Interviewer: The target is a bacterial DUF433 domain-containing protein: MNLVIDEKELKFLPVTIDPDIVSGAPVFKGTRVPVEALLTNLEAGLSLDEFLQNFPTVTRQQAIQVLEFSKATLLKLAKSA

The starting design is a 64-residue minibinder: MTRAERRLIALKKDAKALAAEIVREYNAGGGSLTREQRREIFKKTIRLLIILWRIVGIELKAMQ

Modelled complex:
């Protein structure tokens, strides 16, 4: 399976991948908060509002942009299946 | 084969299996899912997104 992540799409996302930050895991731009932390909190039953309260360096816009990209990416993978 | 390549193969295999599981469970509800069924499908969907972002991280790190 070829994961279709266009570098142009990534440049509009508020995400940084830097080997010196969380071992290169994707983080919200300007923070050390992993994108995965948002997802694990939602999986555990926390709301987006509760996540943002616990990680105040992450903005609502950043979280929504990441979630919308994730949804669009899953839909692309579902279509190519 | 490198450690990163093995991990990518495993993550992509897990993503494919989980996506198939989600589709099967959604279709088994026949358009009338219970609250519990919706909750379980939601959790699995979030887990699929976690796998997606792990794949993204490994692939983009390798491009550096």
């Amino acid at each position: 399976m070829n994961l279709v992540i266009d570098e142009k799409e990534l440049k509009f996302l508020p995400v940084t991948i830097d080997p010196d930050i969380v071992s290169g895991a994707p983080v919200f731009k300007g923070t050390r908060v992993p994108v995965e932390a948002l997802l694990t909190n939602l999986e555990a039953g926390l709301s987006l509002d509760e996540f943002l309260q616990n990680f105040p360096t992450v903005t609502r816009q950043q979280a929504i942009q990441v979630l919308e990209f994730s949804k669009a990416t899953l839909l692309k993978l579902a279509k190519s299946a | 084969m490198t450690r990163a390549e093995r991990r990518l193969i495993a993550l992509k295999k897990d993503a494919k299996a989980l996506a198939a599981e989600i589709v099967r469970e959604y279709n088994a509800g026949g358009g009338s899912l219970t609250r519990e069924q919706r909750r379980e499908i939601f959790k699995k969907t979030i887990r699929l997104l976690i796998i997606l972002w792990r794949i993204v991280g490994i692939e983009l790190k390798a491009m550096q």

Where do they meet?

Designer: Mostly along the binder's second helix. Its Trp53 sits among hydrophobic target residues, including Val35, Val66 and Phe69, while its Arg47 and Arg54 pair with target Glu43 and Glu36. All structures and binding changes here are computed, not measured. Each variant is compared with the reference, the best design so far.

Interviewer: Might the binder swaps p.Ala15Val, p.Ile50Val and p.Gln64Arg be expected to weaken binding? Ala15 grazes target Met1, Ile50 touches target Glu36, Leu39 and Thr40, and Gln64 hydrogen-bonds to target Ile17's backbone.

Designer: Yes, much poorer binding is expected. The shorter Val50 loses target Thr40, and Arg64 loses the hydrogen bond. Either loss could contribute.

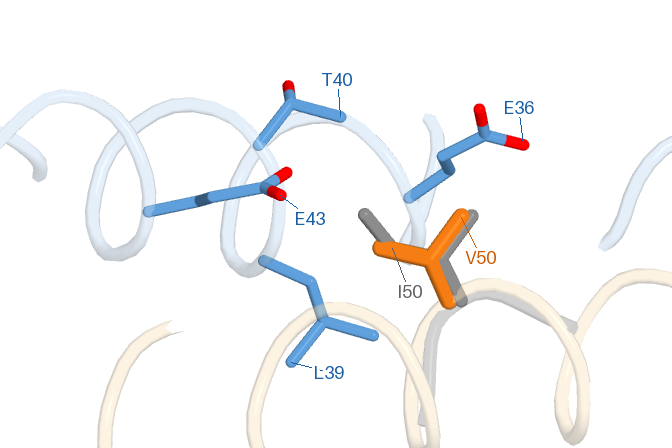
The p.Ile50Val swap is shown with the old side chain gray, the new one orange, and target Glu36, Leu39, Thr40 and Glu43 blue. Each close-up shows one of several predicted models, with close polar atoms joined by dashes; the description keeps to bonds found in a majority of the models.

Interviewer: Does a variant with p.Leu52Ile, p.Trp53Met, p.Gly57Asn and p.Glu59Phe beat the reference? Leu52 touches target Leu3, Ser70 and Thr73, Trp53 fills its pocket and hydrogen-bonds to target Ser70, and the others make marginal contact.

Designer: No, it is predicted to be far poorer, with no reliable placement on the target. Methionine may underfill the pocket, though the swaps cannot be separated.

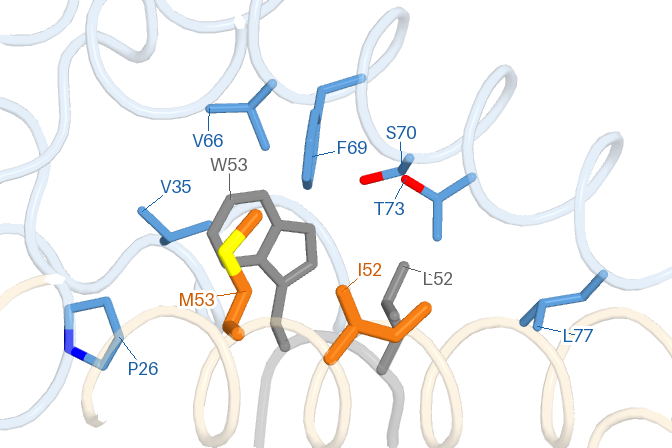
Swaps p.Trp53Met and p.Leu52Ile appear with target Val35, Phe69, Ser70 and Thr73.

Interviewer: Rate p.Ile50Lys: helps, hurts, or neutral? Ile50 lies against target Glu36, Leu39 and Thr40.

Designer: It helps in the prediction and becomes the reference. Lys50 still touches target Glu36 and takes over binder Arg47's salt bridge to target Glu43. A long, positive side chain probably suits this acidic patch.

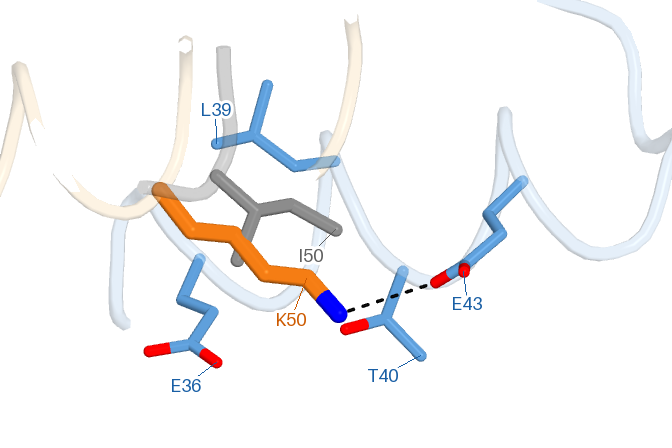
Swap p.Ile50Lys appears with target Glu36, Leu39, Thr40 and Glu43.

Interviewer: Is combining p.Leu52Ile, p.Ile58Leu and p.Glu59Leu harmful or helpful? Leu52 touches target Thr73, Glu59 touches target Ile5, and Ile58 has no lasting partner.

Designer: Helpful, the model suggests, so all three carry forward. Ile52 adds target Leu74 and Leu77, Leu59 adds target Leu10, and Leu58 stays unengaged. Broader hydrophobic contact may explain the joint gain.

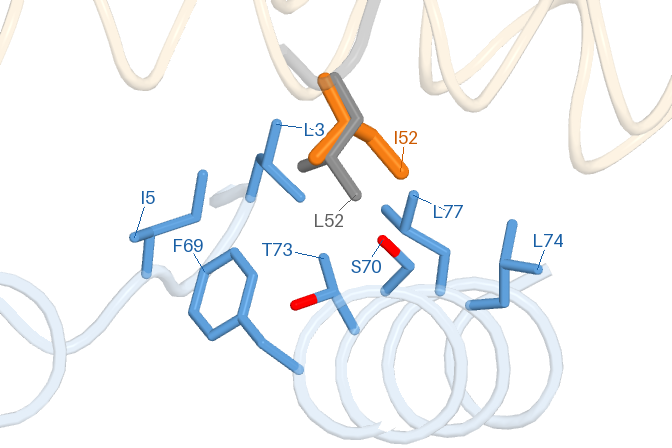
Swap p.Leu52Ile appears with target Thr73, Leu74 and Leu77.

Interviewer: In which direction does p.Leu59Ile push predicted binding? Leu59 rests against target Ile5 and Leu10.

Designer: Nowhere; predicted binding stays put, and Leu59 remains. Isoleucine keeps both partners and adds target Glu7, so either hydrophobic shape seems to fit.

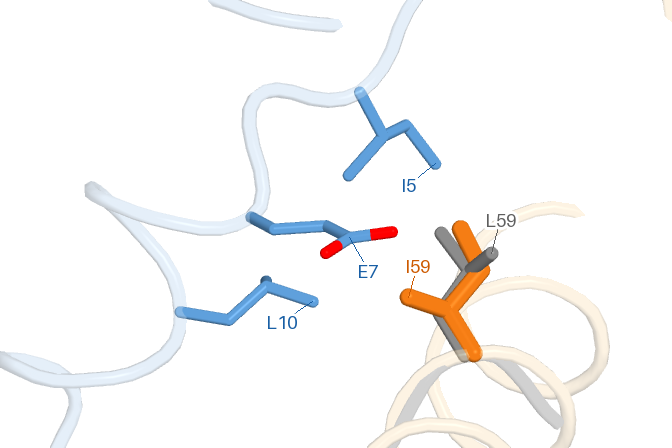
Swap p.Leu59Ile appears with target Ile5, Glu7 and Leu10.

Interviewer: Might the p.Leu49Ala variant be expected to bind more poorly? Leu49 contacts target Leu39, Ser70 and Leu74.

Designer: No, similar binding is predicted, and the reference stands. Ala49 keeps only target Leu39, while binder Lys50 gains a hydrogen bond to target Thr40. Leucine's bulk appears dispensable here.

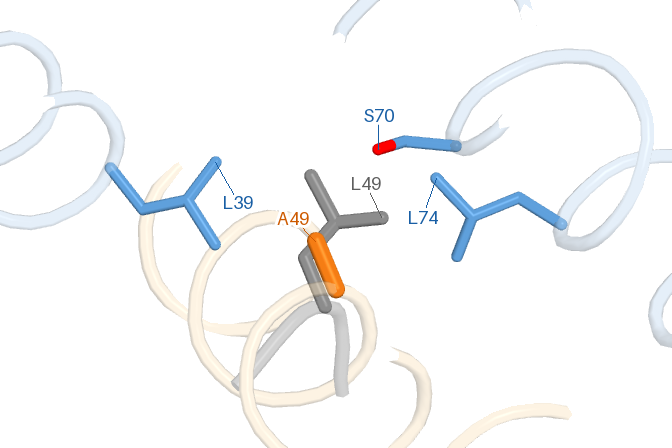
Swap p.Leu49Ala appears with target Leu39, Ser70 and Leu74.

Interviewer: Are p.Lys16Ile, p.Phe42Val and p.Thr45Phe expected to make a better binder? Lys16 hydrogen-bonds to target Met1's backbone and touches target Asn2, Phe42 meets target Leu42 and Glu43, and Thr45 grazes target Leu74.

Designer: No, a poorer one is predicted. Ile16 touches target Met1 without the hydrogen bond, Val42 loses steady contact, and Phe45 still only grazes. The lost contacts plausibly explain it.

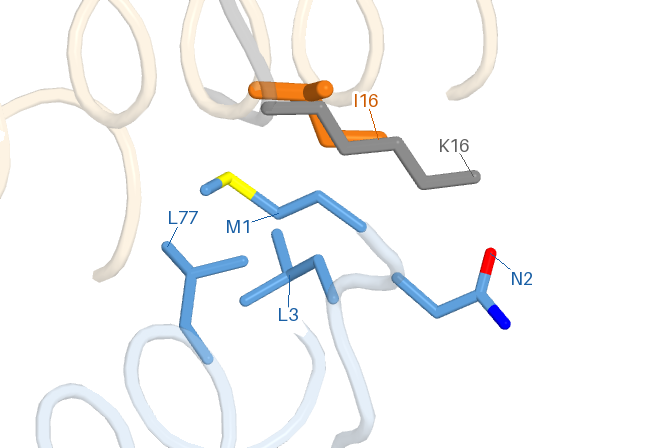
Swap p.Lys16Ile appears with target Met1, Asn2, Leu3 and Leu77.

Interviewer: How do you rate p.Lys16Arg, p.Leu49Pro, p.Ile52Thr and p.Arg54Gln? Lys16 holds target Met1, Leu49 and Ile52 share target Leu74, and Arg54 brushes target Glu36.

Designer: They hurt predicted binding badly, leaving no trustworthy pose. Since alanine is tolerated at binder position 49, proline may be distorting the helix, though the other swaps could matter too.

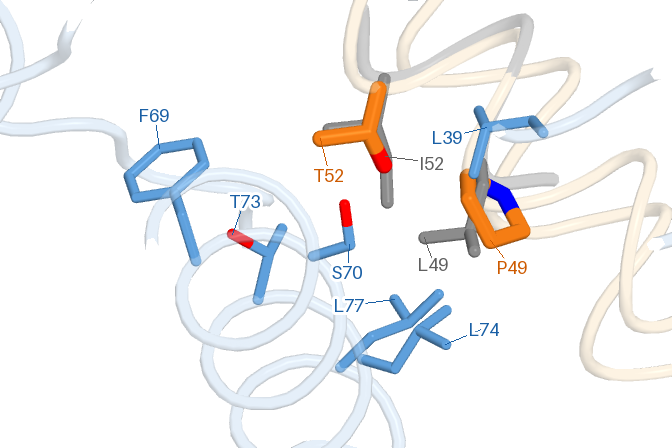
Swaps p.Leu49Pro and p.Ile52Thr appear with target Leu39, Ser70, Thr73 and Leu74.

Interviewer: Is p.Arg3Glu harmful or helpful? Arg3, in the binder's first helix, has no stable target contact.

Designer: Neither, by the prediction, so it is not kept. Glu3 also lacks a partner, probably leaving the charge reversal too remote to matter.

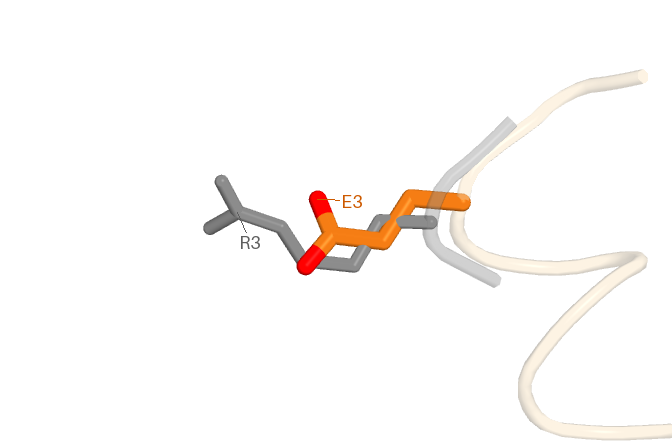
Swap p.Arg3Glu appears with no target residue near enough to draw.

Interviewer: Which way does p.Lys61Arg push predicted binding? Lys61 leans on target Ile17.

Designer: Modelled binding holds level, and Lys61 stays. Arginine keeps that contact and adds a hydrogen bond to target Gly24's backbone, apparently worth little.

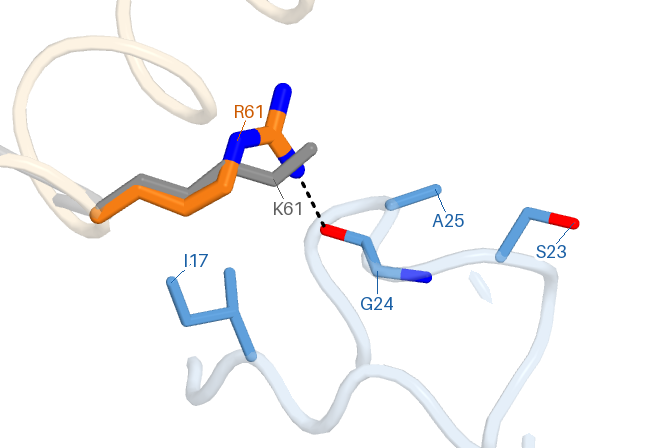
Swap p.Lys61Arg appears with target Ile17, Ser23 and Gly24.

Interviewer: Might p.Trp53Met, p.Ile55Leu, p.Leu60Tyr and p.Lys61Gln be predicted to weaken binding? Trp53 occupies the pocket, Ile55 skims target Leu3 and Ile5, and Leu60 touches target Leu10 and shares target Ile17 with Lys61.

Designer: Yes, far weaker binding is expected, and the complex is too uncertain to read. Both variants with Met53 behave this way, which suggests the tryptophan matters without isolating it.

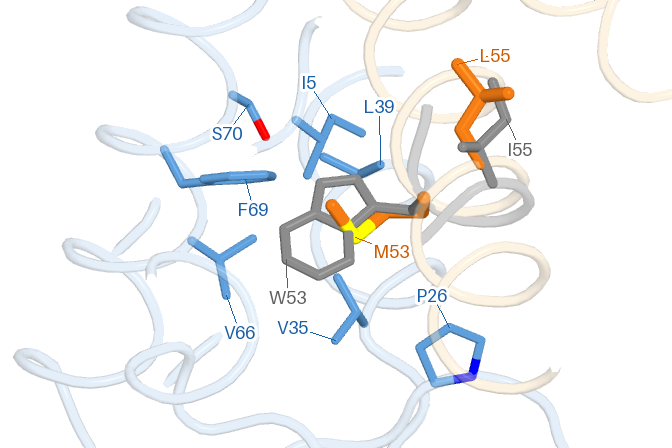
Swaps p.Trp53Met and p.Ile55Leu appear with target Ile5, Val35, Phe69 and Ser70.

Interviewer: Do p.Ala15Lys, p.Arg54Phe and p.Leu59Pro improve on the reference? Ala15 grazes target Leu3, Arg54 brushes target Glu36, and Leu59 contacts target Ile5 and Leu10.

Designer: No, predicted binding is much poorer, with no dependable arrangement. Proline is again a suspect, since it lacks the backbone hydrogen that helps hold a helix together.

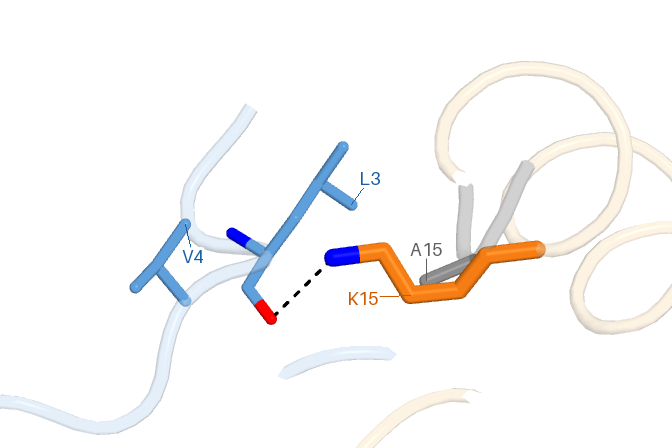
Swap p.Ala15Lys appears with target Leu3 and Val4.

Interviewer: Rate p.Lys61Ala, which trims the side chain lying against target Ile17.

Designer: Neutral in the model, so the reference stands. Ala61 hardly reaches target Ile17. With arginine also neutral, this side chain probably contributes little.

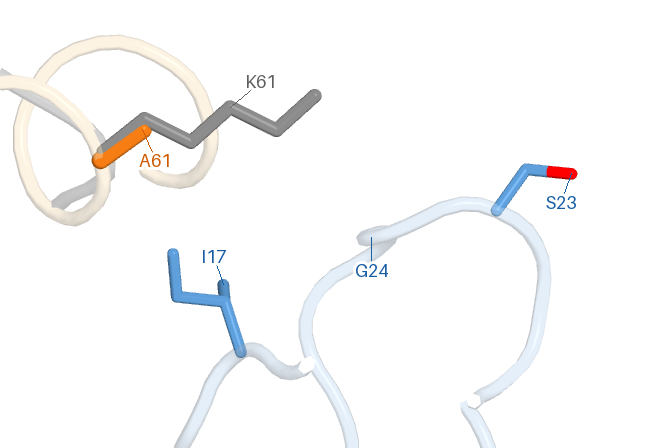
Swap p.Lys61Ala appears with target Ile17, Ser23 and Gly24.

Interviewer: Are p.Glu40Arg, p.Leu49Ala, p.Ile51Arg and p.Ile52Leu together harmful or helpful? Glu40 and Ile51 lack steady partners. Leu49 touches target Leu39, Ser70 and Leu74, and Ile52 touches target Thr73, Leu74 and Leu77.

Designer: Helpful, by the prediction, and this becomes the reference. Ala49 keeps target Leu39, Leu52 meets target Ser70 and Thr73, and neither arginine engages. Binder Leu8 and Leu11 now reach target Leu77, with Leu11 also on target Leu74. The first helix may settle better, but no single swap can take the credit.

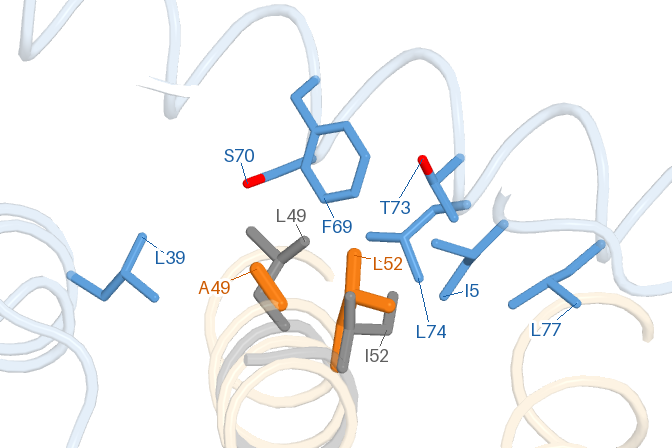
Swaps p.Ile52Leu and p.Leu49Ala appear with target Leu39, Ser70, Thr73 and Leu74.

Interviewer: In which direction do p.Leu11Ile, p.Ala15Leu, p.Arg39Lys and p.Phe42Leu push predicted binding? Leu11 touches target Leu74 and Leu77, Ala15 target Ala78, and Phe42 target Leu42, while Arg39 is unengaged.

Designer: Downward, in the model. Leu15 adds target Leu74 and Leu77, but Ile11 only skims them, and neither Lys39 nor binder Leu42 holds the target. Binder Lys16 also loses hydrogen bonds to the target backbone at Ala78 and Ser80. The losses seem to outweigh the gains.

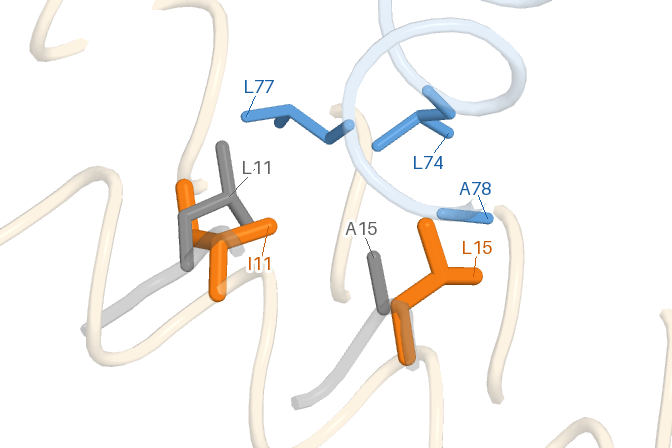
Swaps p.Ala15Leu and p.Leu11Ile appear with target Leu74, Leu77 and Ala78.

Interviewer: Might a variant with p.Glu5Val, p.Lys50Phe, p.Val56Trp and p.Met63Arg be predicted to bind more poorly? Glu5 touches target Met1, Lys50 bonds to target Thr40 and Glu43, Val56 meets target Leu10 and Phe69, and Met63 meets target Glu7, Leu10 and Lys11.

Designer: Yes, much poorer binding is expected. Val5 keeps its contact and Arg63 pairs with target Glu7, but Phe50 loses both polar bonds. Trp56 spreads onto target Ile5 and Leu13, while binder Leu59 loses its partners. Lost charge pairing at 50 and crowding at 56 are plausible causes.

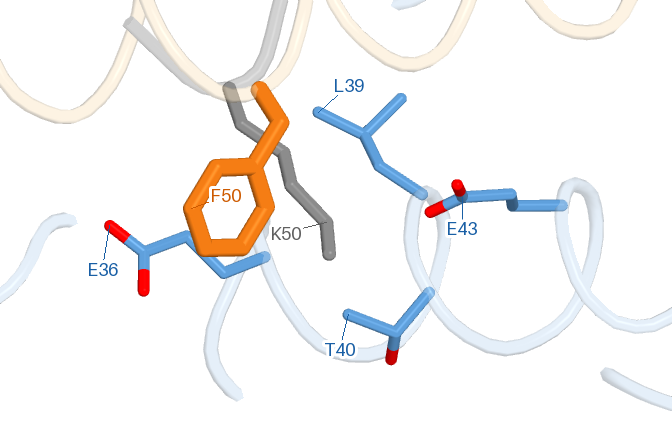
Swap p.Lys50Phe appears with target Glu36, Leu39, Thr40 and Glu43.

Interviewer: Do p.Ala15Phe, p.Trp53Tyr and p.Lys61Gln beat the reference? Ala15 touches target Ala78, Trp53 fills the pocket, and Lys61 meets target Ile17 and Gly24.

Designer: No, the prediction is far poorer. Phe15 adds target Leu74, and Gln61 loses target Gly24. Tyr53 hydrogen-bonds to target Ser70 and Val66's backbone but loses target Leu13, Val15, Pro26 and Leu39. Filling the pocket may matter more than an extra hydrogen bond.

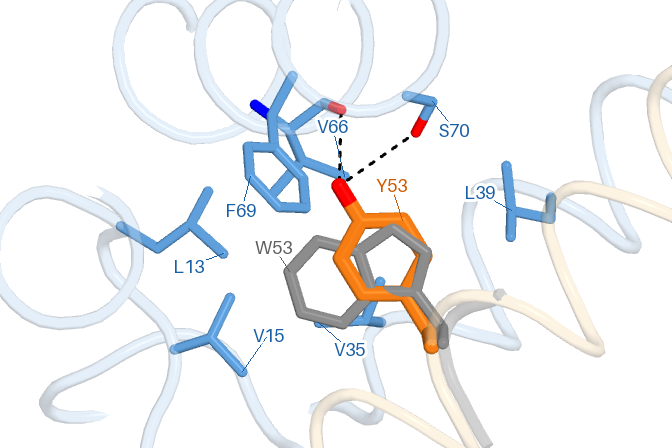
Swap p.Trp53Tyr appears with target Leu13, Val15, Val66, Phe69 and Ser70.

Interviewer: Which design is best overall?

Designer: The one carrying p.Glu40Arg, p.Leu49Ala, p.Ile50Lys, p.Ile51Arg, p.Ile58Leu and p.Glu59Leu, with position 52 back to leucine. Its modelled interface is confident, and it is predicted to bind far better than the start: MTRAERRLIALKKDAKALAAEIVREYNAGGGSLTREQRRRIFKKTIRLAKRLWRIVGLLLKAMQ

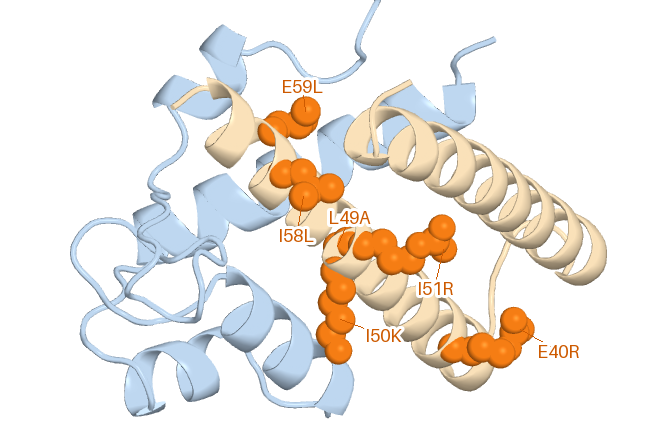
The final complex shows the target pale blue, the binder pale orange, and side chains that differ from the start as orange spheres.

Interviewer: What does this target want from a binder?

Designer: The predictions favor lysine at binder position 50, beside target Glu36 and Glu43, the only gain traced to a single swap. Combined swaps suggest tryptophan at 53 for the hydrophobic pocket, a compact valine at 56 and phenylalanine at 42. On the binder's first helix, they favor Leu11 against target Leu74 and Leu77, and Lys16 reaching the target backbone.

Leucine or isoleucine serves at binder positions 52 and 59, alanine suffices at 49, and 3 and 61 tolerate change. The predictions argue against proline in the second helix, smaller residues at 53 and hydrophobic residues at 50.